# Shaping an antibody against an archaeal PqqD protein

The target was a small archaeal protein of the PqqD family. The site in question lay mostly on helices, with neighboring loops and a little strand, and it mixed nonpolar, polar and charged side chains.

Target sequence: MDIFPVRRQVEWTILESGFIEITLDKKLSKIEERVARIVGAPMFVRRPMDEMNSALWLLMDGTRNVREIIEEMDAQFDETISPVDERVSNSIAMFVEIGLVSLTAMKDDYDWDIGPSVI

The binder was an antibody Fv, a pair of heavy and light variable domains.

Starting design: VH: QVQLVQSGAEVKKPGASVKVSCKGSGISFSLLFIHWVRQAPGQRLEWIGEILPVIDFTKYNQKFKGRVTLTVDISASTAYMELSSLRSEDTAVYYCARNSGNFLQRLAIWGQGTLVTVSS VL: DVVMTQSPLSLPVTPGEPASISCRSSQSLLHYDGNNYLNWYLQKPGQSPQLLIYGASNRFSGVPDRFSGSGSGTDFTLKISRVEAEDVGVYYCMQYLQLPLTFGQGTKVEIK

Backbone model:
Amino acid sequence: MDIFPVRRQVEWTILESGFIEITLDKKLSKIEERVARIVGAPMFVRRPMDEMNSALWLLMDGTRNVREIIEEMDAQFDETISPVDERVSNSIAMFVEIGLVSLTAMKDDYDWDIGPSVI
Amino acid sequence: QVQLVQSGAEVKKPGASVKVSCKGSGISFSLLFIHWVRQAPGQRLEWIGEILPVIDFTKYNQKFKGRVTLTVDISASTAYMELSSLRSEDTAVYYCARNSGNFLQRLAIWGQGTLVTVSS
Amino acid sequence: DVVMTQSPLSLPVTPGEPASISCRSSQSLLHYDGNNYLNWYLQKPGQSPQLLIYGASNRFSGVPDRFSGSGSGTDFTLKISRVEAEDVGVYYCMQYLQLPLTFGQGTKVEIK
Repeated sequence: MDIFPVRRQVEWTILESGFIEITLDKKLSKIEERVARIVGAPMFVRRPMDEMNSALWLLMDGTRNVREIIEEMDAQFDETISPVDERVSNSIAMFVEIGLVSLTAMKDDYDWDIGPSVI
Repeated sequence: QVQLVQSGAEVKKPGASVKVSCKGSGISFSLLFIHWVRQAPGQRLEWIGEILPVIDFTKYNQKFKGRVTLTVDISASTAYMELSSLRSEDTAVYYCARNSGNFLQRLAIWGQGTLVTVSS
Repeated sequence: DVVMTQSPLSLPVTPGEPASISCRSSQSLLHYDGNNYLNWYLQKPGQSPQLLIYGASNRFSGVPDRFSGSGSGTDFTLKISRVEAEDVGVYYCMQYLQLPLTFGQGTKVEIK
């Protein structure tokens, strides 16, 4: 069975380091929202990724099944992420569980924008 | 919230086979390793093997190689462990377990266990 | 295979007092990623094992802060700062640096 991970429509950018940063809405209470507006605090959280997760994020474009993603990550990172199948499969699962990645049964099976945010 | 539910207890004769099921849930079921572990009466936990459902990748403890087969039915969210050529020393509680979201949280979620009794 | 050795194997405790369990591996469990591939589990009477500590020192979700893990390389310790009646059972360390995954013998903690 082929499973094709694809990024959901989230706001993200490529930093000058080459690493990925995702922008997420803060889930603030009404009191926290009011304080944030008064002091000018941001309503969003930016989350930078490390090198491995940045590379993985880019590969999850709906064109590769999980086996292909593991093979490309192994080729790119070699011994630095061993055991690669454990590490990569678990990272994909985490992205899915927090709602950043969808799993599809066919290549290119999505209808939303998966690209980075306009800089 | 995430649960692993195993099939019921089994009584088998020496030389038979047993197949234990482990039903999982969740949208990430196929992406996490499922481990099988057994515990004979009064003994330590003993790892049997692992399977990564999404690619049907398996590894077995050499002690059981040739007698154990791990499989998965992704559409049913169910993993299976089959142990053949049963002997009395295979009497144990058999557990399935899986990882949780963090890479280091190996064998974080456990099934309730399945008692397999091998007696003549 | 990596051999995991626990001590003591039996640990009678008085409620409210601390407890300490040692786990030693026959090889270093420190991965080059900086993590120690060592987990601790508790098996309460009649139950499945439950994860307490992962990566030698991190508490799993829902685990009380009276449990703490420490150590690196080959020597690891689980501590319970104040033992409660619900903490009885058998504690196991497990290494996952190499296959096969291997467990210690278990340490039975029981109330005096």

The prefixes H: and L: mark the binder's heavy and light chains, and residues without a prefix belong to the target. Numbering runs sequentially along each chain and follows no antibody scheme. Every structure and binding outcome here was computed, and none was measured.

## Step 1: H:serine 28 to asparagine, H:phenylalanine 103 to tyrosine

The starting design, the first running best, could not be placed reliably on the target, so the partners of these CDR-H1 and CDR-H3 residues were unknown. Predicted binding by the variant trailed that of the running best. Its placement was also uncertain, leaving no contacts to explain the result, and both changes were dropped.

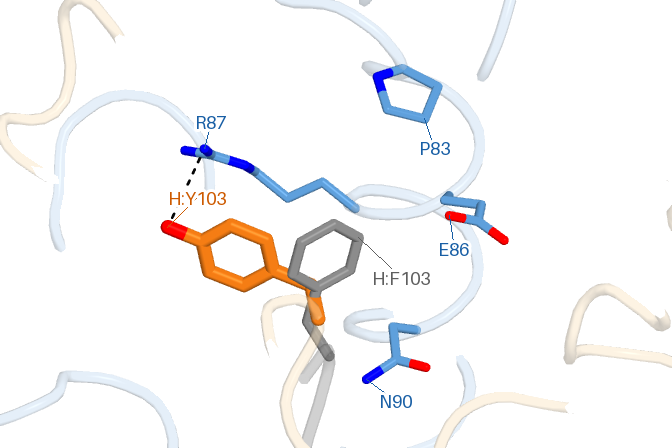
H:phenylalanine 103 (gray) to tyrosine (orange), with target residues Pro83, Glu86, Arg87 and Asn90 in blue. The close-ups each come from a single predicted structure, whose polar contacts are dashed; some don't hold up in repeat predictions, and the text doesn't count them.

## Step 2: H:leucine 32 to lysine, H:asparagine 102 to arginine

Positive charges replaced neutral residues in CDR-H1 and CDR-H3, neither with known contacts. With these changes, the binder was predicted to grip the target worse. No dependable pose emerged to show why, and the start remained the running best.

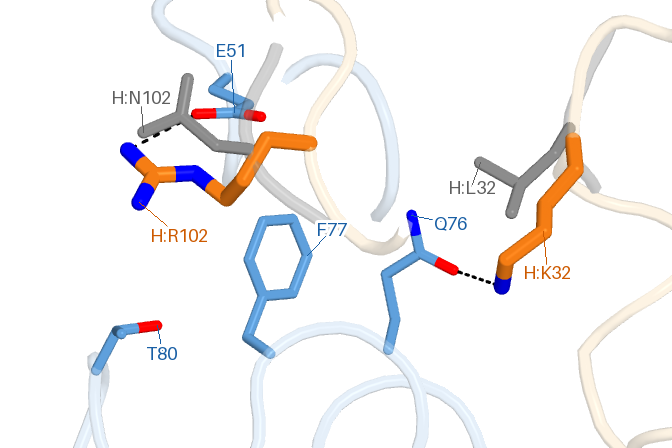
H:leucine 32 to lysine and H:asparagine 102 to arginine, with Glu51, Gln76, Phe77 and Thr80, the old binder overlaid on the new pose.

## Step 3: H:valine 54 to isoleucine

This change added a carbon to a branched CDR-H2 side chain whose partners were undefined. As far as predicted binding went, it was detrimental. The pose stayed too doubtful to interpret, and valine was retained.

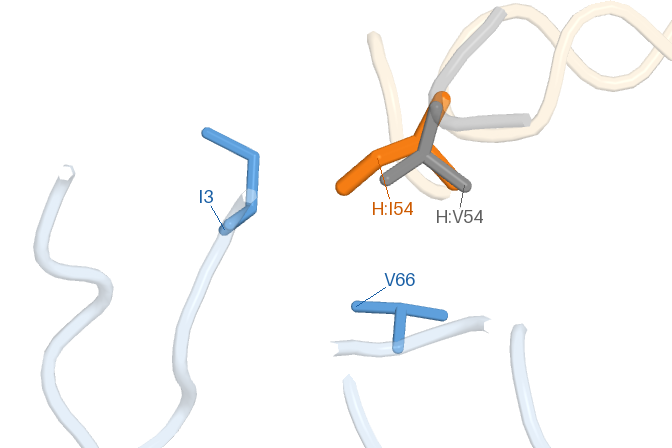
H:valine 54 to isoleucine, with Ile3 and Val66.

## Step 4: H:glutamate 50 to leucine, H:phenylalanine 103 to histidine

CDR-H2 gave up a negative charge, while CDR-H3 took a smaller, more polar ring. Neither old residue had assignable contacts. Following these changes, the binder was expected to bind more weakly. The structure offered no trustworthy explanation, and neither was kept.

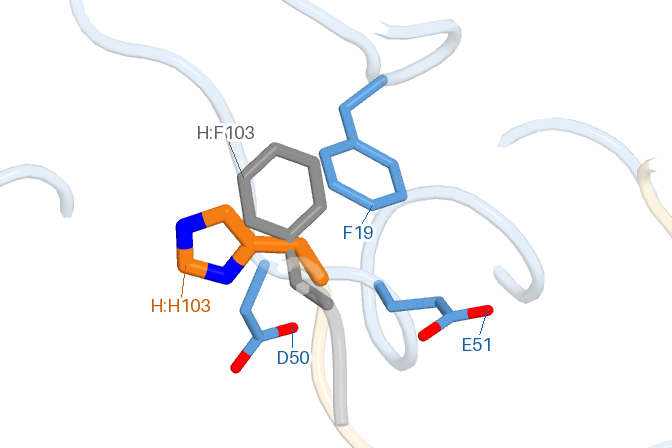
H:phenylalanine 103 to histidine, with Phe19, Asp50 and Glu51, the old binder overlaid on the new pose.

## Step 5: H:serine 28 to arginine, H:leucine 52 to threonine

With the original contacts still unknown, CDR-H1 received a long, positive side chain and CDR-H2 a short, polar one. Modelled binding fell behind that of the running best. The variant had no reliable position from which to read a cause, and it was set aside.

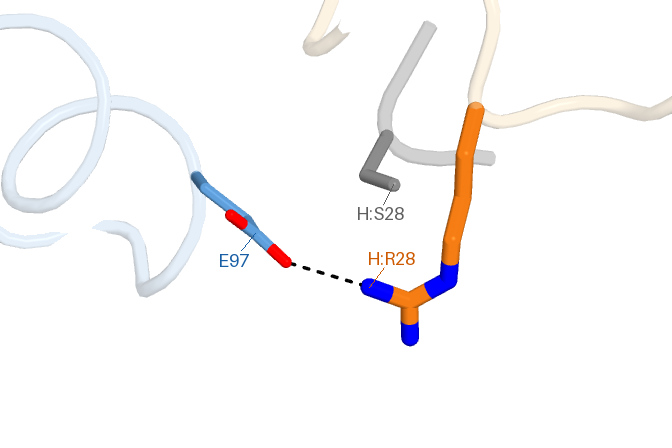
H:serine 28 to arginine, with Glu97, the old binder overlaid on the new pose.

## Step 6: H:serine 28 to lysine, H:glycine 101 to lysine

Lysines replaced small residues with no established partners in CDR-H1 and CDR-H3. With both in place, the binder's computed grip was worse. Its placement again remained unresolved, as did the reason, so the start stood.

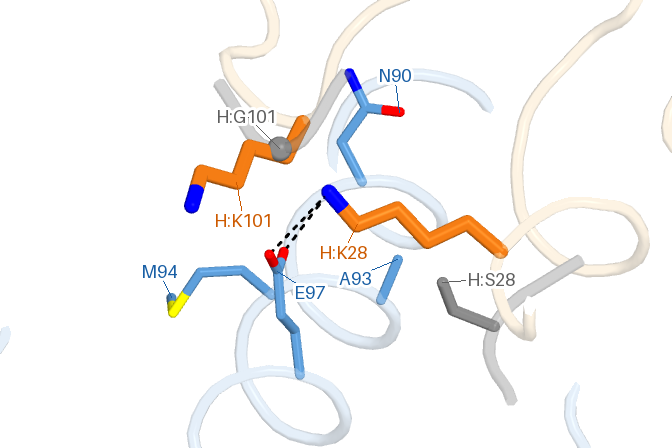
H:serine 28 and H:glycine 101 to lysine, with Asn90, Ala93, Met94 and Glu97.

## Step 7: H:glycine 101 to alanine

This change added a methyl group to a CDR-H3 glycine whose contacts were unknown. For predicted binding, it was highly beneficial, and the variant became the running best.

The binder now had a well-defined pose. H:Ala101 hydrogen-bonded to Asn90 through its backbone and rested against Ala93 and Met94. Alanine restricts a backbone more than glycine does, so it probably steadied the loop while covering a small nonpolar patch.

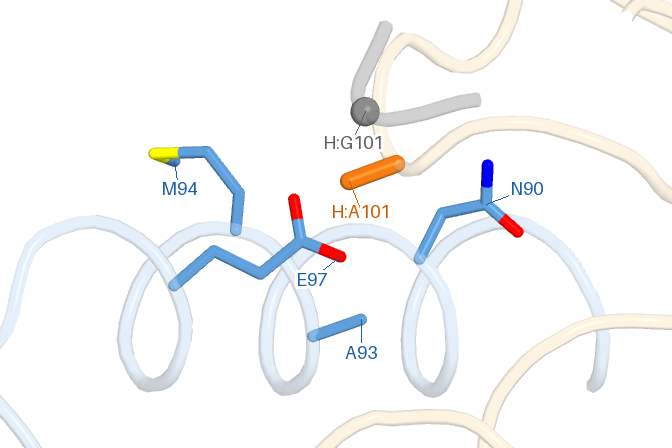
H:glycine 101 to alanine, with Asn90, Ala93, Met94 and Glu97.

## Step 8: H:isoleucine 27 to tyrosine, H:leucine 31 to isoleucine

In CDR-H1, H:Ile27 lay against Val96. H:Leu31 nestled among Ile92, Ala93 and Leu103, and its backbone hydrogen-bonded to Ser89. Following these changes, the binder was predicted to bind far more weakly, and both were discarded.

The pose became unreliable again. A bulky tyrosine or a differently branched isoleucine may have fitted this nonpolar surface poorly, but their effects could not be separated.

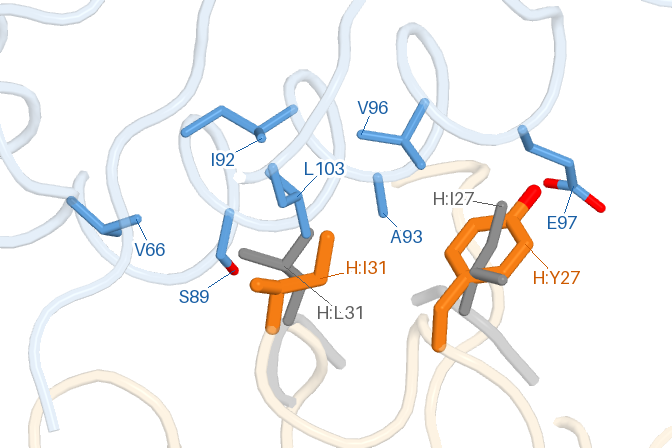
H:isoleucine 27 to tyrosine and H:leucine 31 to isoleucine, with Ser89, Ile92, Ala93, Val96 and Leu103.

## Step 9: H:serine 28 to threonine, H:phenylalanine 57 to leucine

H:Ser28 touched Ala93 and hydrogen-bonded to Glu97, while H:Phe57 in CDR-H2 only grazed Asp85. Predicted binding by the variant surpassed that of the running best, and both changes were carried forward.

H:Thr28 kept serine's contacts and also reached Val96, as suits a side chain with both a hydroxyl and a methyl group. H:Leu57 settled against Asp85, and nearby H:Lys59 gained a salt bridge to that aspartate. Closer packing in either loop could have accounted for the gain.

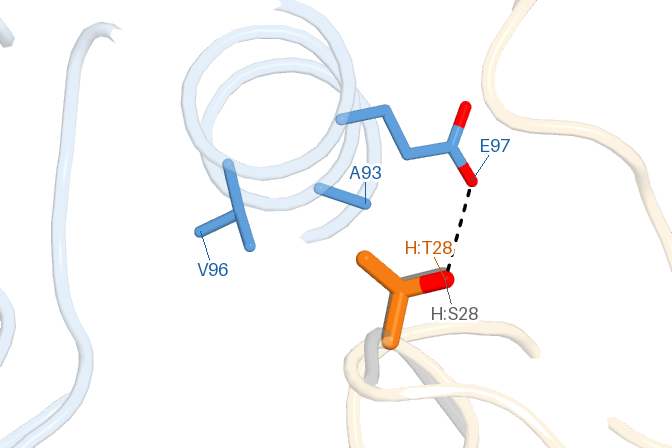
H:serine 28 to threonine, with Ala93, Val96 and Glu97.

## Step 10: H:threonine 28 to serine, H:asparagine 99 to glutamine

H:Thr28 contacted Ala93, Val96 and Glu97, whereas H:Asn99 in CDR-H3 scarcely reached Glu86. With these changes, the binder was expected to grip the target worse, so neither was adopted.

H:Ser28 retained the hydrogen bond to Glu97 but lost touch with Val96. The longer H:Gln99 hydrogen-bonded to Glu86 and Asn90. Those bonds may not have repaid the lost packing, or the cost of pulling polar groups out of water.

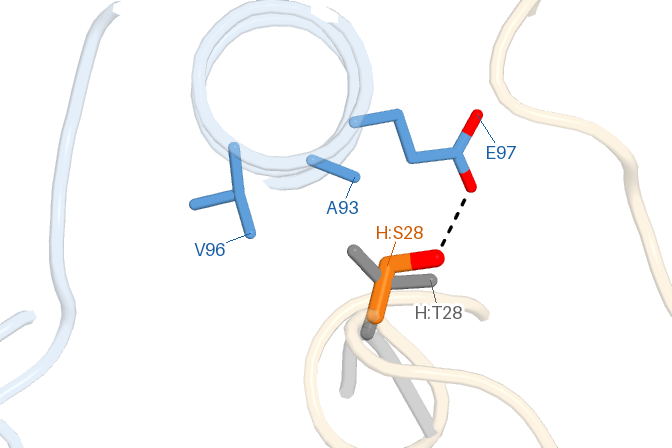
H:threonine 28 to serine, with Ala93, Val96 and Glu97.

## Step 11: H:serine 30 to asparagine, H:leucine 31 to isoleucine

In CDR-H1, H:Ser30 brushed Ile3, and H:Leu31 combined nonpolar packing with its backbone bond to Ser89. As far as modelled binding went, the pair was detrimental, and the running best stood.

H:Asn30 still only brushed Ile3. H:Ile31 stayed against Ile92, Ala93 and Leu103 but lost the Ser89 bond. Isoleucine branches closer to the backbone than leucine and may have shifted it. That would also fit step 8, although this change was never tested alone.

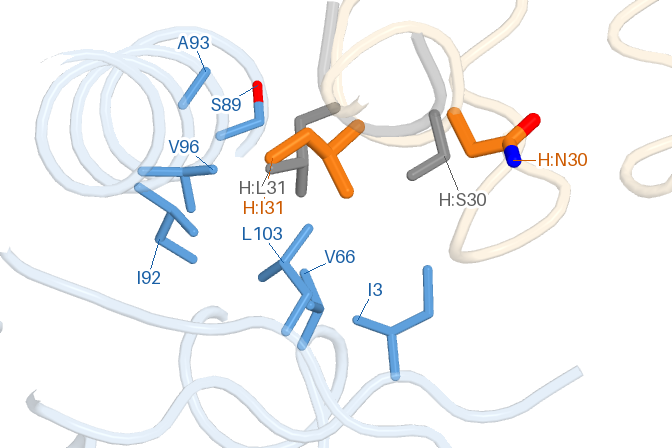
H:serine 30 to asparagine and H:leucine 31 to isoleucine, with Ile3, Ser89, Ile92, Ala93 and Leu103.

## Step 12: H:phenylalanine 33 to valine, L:tyrosine 37 to glutamine

H:Phe33 in CDR-H1 leaned on Glu86, and L:Tyr37 in CDR-L1 hydrogen-bonded to Arg87. Following these changes, the binder was predicted to bind more strongly and became the running best.

H:Val33 still met Glu86, while L:Gln37 only skimmed Arg87. The new contacts lay elsewhere: H:Lys59 formed a salt bridge with Glu86, and L:His31 touched Thr80 and hydrogen-bonded to Ser82, though H:Ile55 left Val66. Removing one or both aromatic rings perhaps let the loops settle better around this polar region.

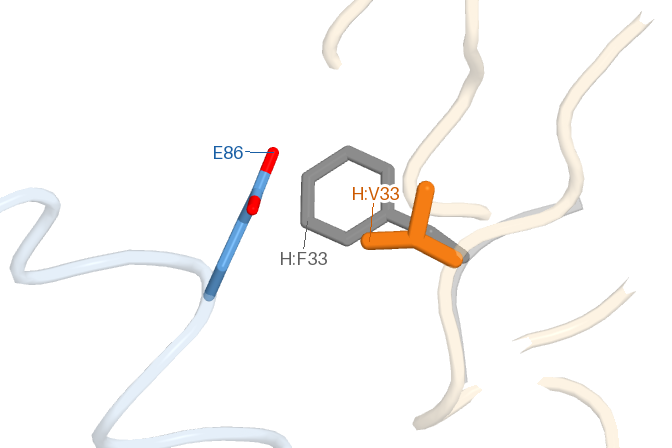
H:phenylalanine 33 to valine, with Glu86.

## Step 13: L:glutamine 37 to tryptophan

A large aromatic side chain replaced L:Gln37, which had only marginal contact with Arg87. Computed binding by the variant resembled that of the running best, so glutamine stayed.

L:Trp37 lay against Pro83, H:Phe103 traded Pro83 for Asn90, and L:Asp33 packed against Arg87. Meanwhile, L:His31 lost its hydrogen bond to Arg87. The gains and losses apparently cancelled.

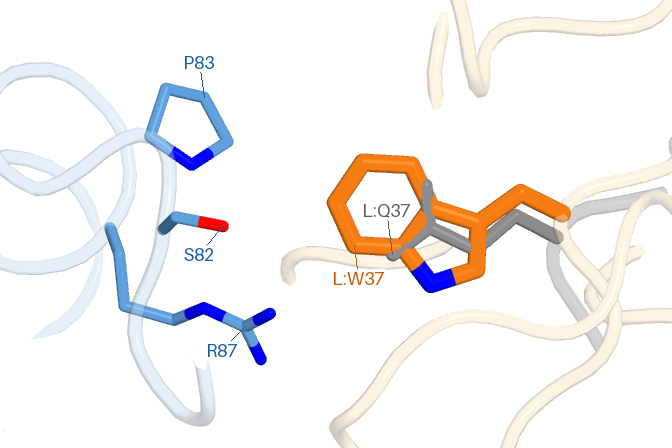
L:glutamine 37 to tryptophan, with Ser82, Pro83 and Arg87.

## Step 14: H:threonine 28 to leucine, H:alanine 101 to glycine

H:Thr28 hydrogen-bonded to Glu97 beside Ala93 and Val96, while H:Ala101 engaged Asn90, Ala93 and Met94. With these changes, the binder's predicted grip was worse, and both were dropped.

H:Leu28 preserved the packing but had no hydroxyl to offer Glu97. H:Gly101 made only glancing contact with Asn90 and Met94, and both it and H:Ser100 lost their backbone bonds to Asn90. This fitted the idea that alanine steadied CDR-H3, though either change could have contributed to the decline.

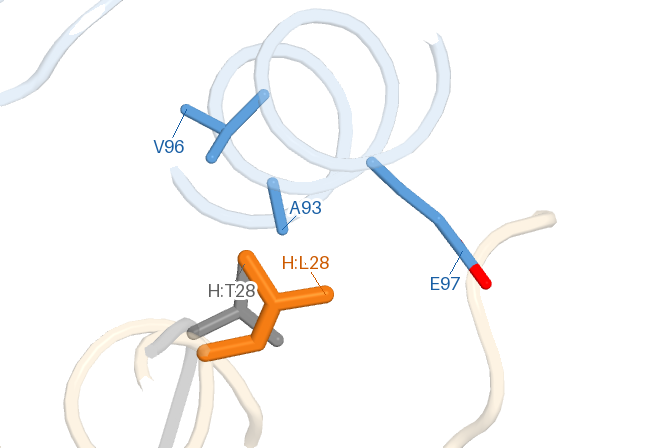
H:threonine 28 to leucine, with Ala93, Val96 and Glu97.

## Step 15: H:valine 33 to proline, H:leucine 52 to glutamine

H:Val33 rested on Glu86, and H:Leu52 in CDR-H2 lay across Asp85 and Ser89. For predicted binding, these changes were severely detrimental, and neither was kept.

H:Pro33 still touched Glu86, H:Gln52 hydrogen-bonded to Ser89 and the backbone of Asp85, and H:Phe103 reached Asn90. However, H:Leu31 lost its backbone bond to Ser89. Proline may have distorted CDR-H1, or glutamine may have competed for that serine.

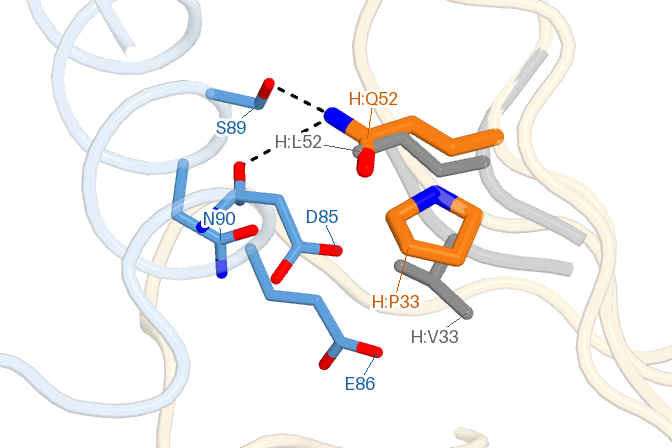
H:valine 33 to proline and H:leucine 52 to glutamine, with Asp85, Glu86, Ser89 and Asn90.

## The resulting design

The overall best came from step 12 and was predicted to bind far better than the start. It differed from the start at H:Thr28, H:Val33, H:Leu57, H:Ala101 and L:Gln37, and its interface was modelled with confidence.

Final design: VH: QVQLVQSGAEVKKPGASVKVSCKGSGITFSLLVIHWVRQAPGQRLEWIGEILPVIDLTKYNQKFKGRVTLTVDISASTAYMELSSLRSEDTAVYYCARNSANFLQRLAIWGQGTLVTVSS VL: DVVMTQSPLSLPVTPGEPASISCRSSQSLLHYDGNNQLNWYLQKPGQSPQLLIYGASNRFSGVPDRFSGSGSGTDFTLKISRVEAEDVGVYYCMQYLQLPLTFGQGTKVEIK

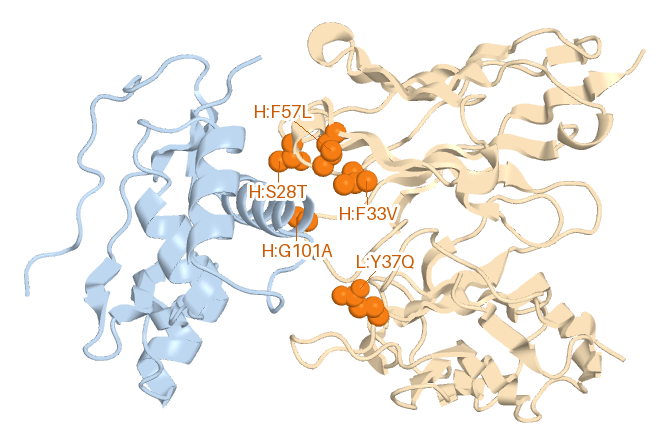
The whole final complex, with the target pale blue, the binder pale orange and side chains that differ from the start as orange spheres.

## What this target wanted from a binder

The predictions favored closely fitting side chains along the helix from Ser89 to Glu97. The clearest case was the small H:Ala101, which covered Ala93 and Met94 while the CDR-H3 backbone bonded to Asn90. Paired changes also pointed to H:Thr28, with a hydroxyl for Glu97 and a methyl for packing, and to H:Leu31, which met Ile92, Ala93 and Leu103 while its backbone held Ser89.

Around Asp85, Glu86 and Arg87, the favored design combined moderate nonpolar side chains (H:Val33, H:Leu52 and H:Leu57) with complementary charges. H:Lys59 paired with Asp85 and Glu86, H:Arg106 with Glu86, and L:Asp33 with Arg87, though these charged positions were never varied.

The predictions argued against H:Gly101 and, less directly, against changes that disturbed the backbone bonds to Ser89 or Asn90. The bulk of L:Trp37 brought no predicted benefit, and variants that gained glutamine hydrogen bonds while giving up existing contacts were expected to bind more weakly.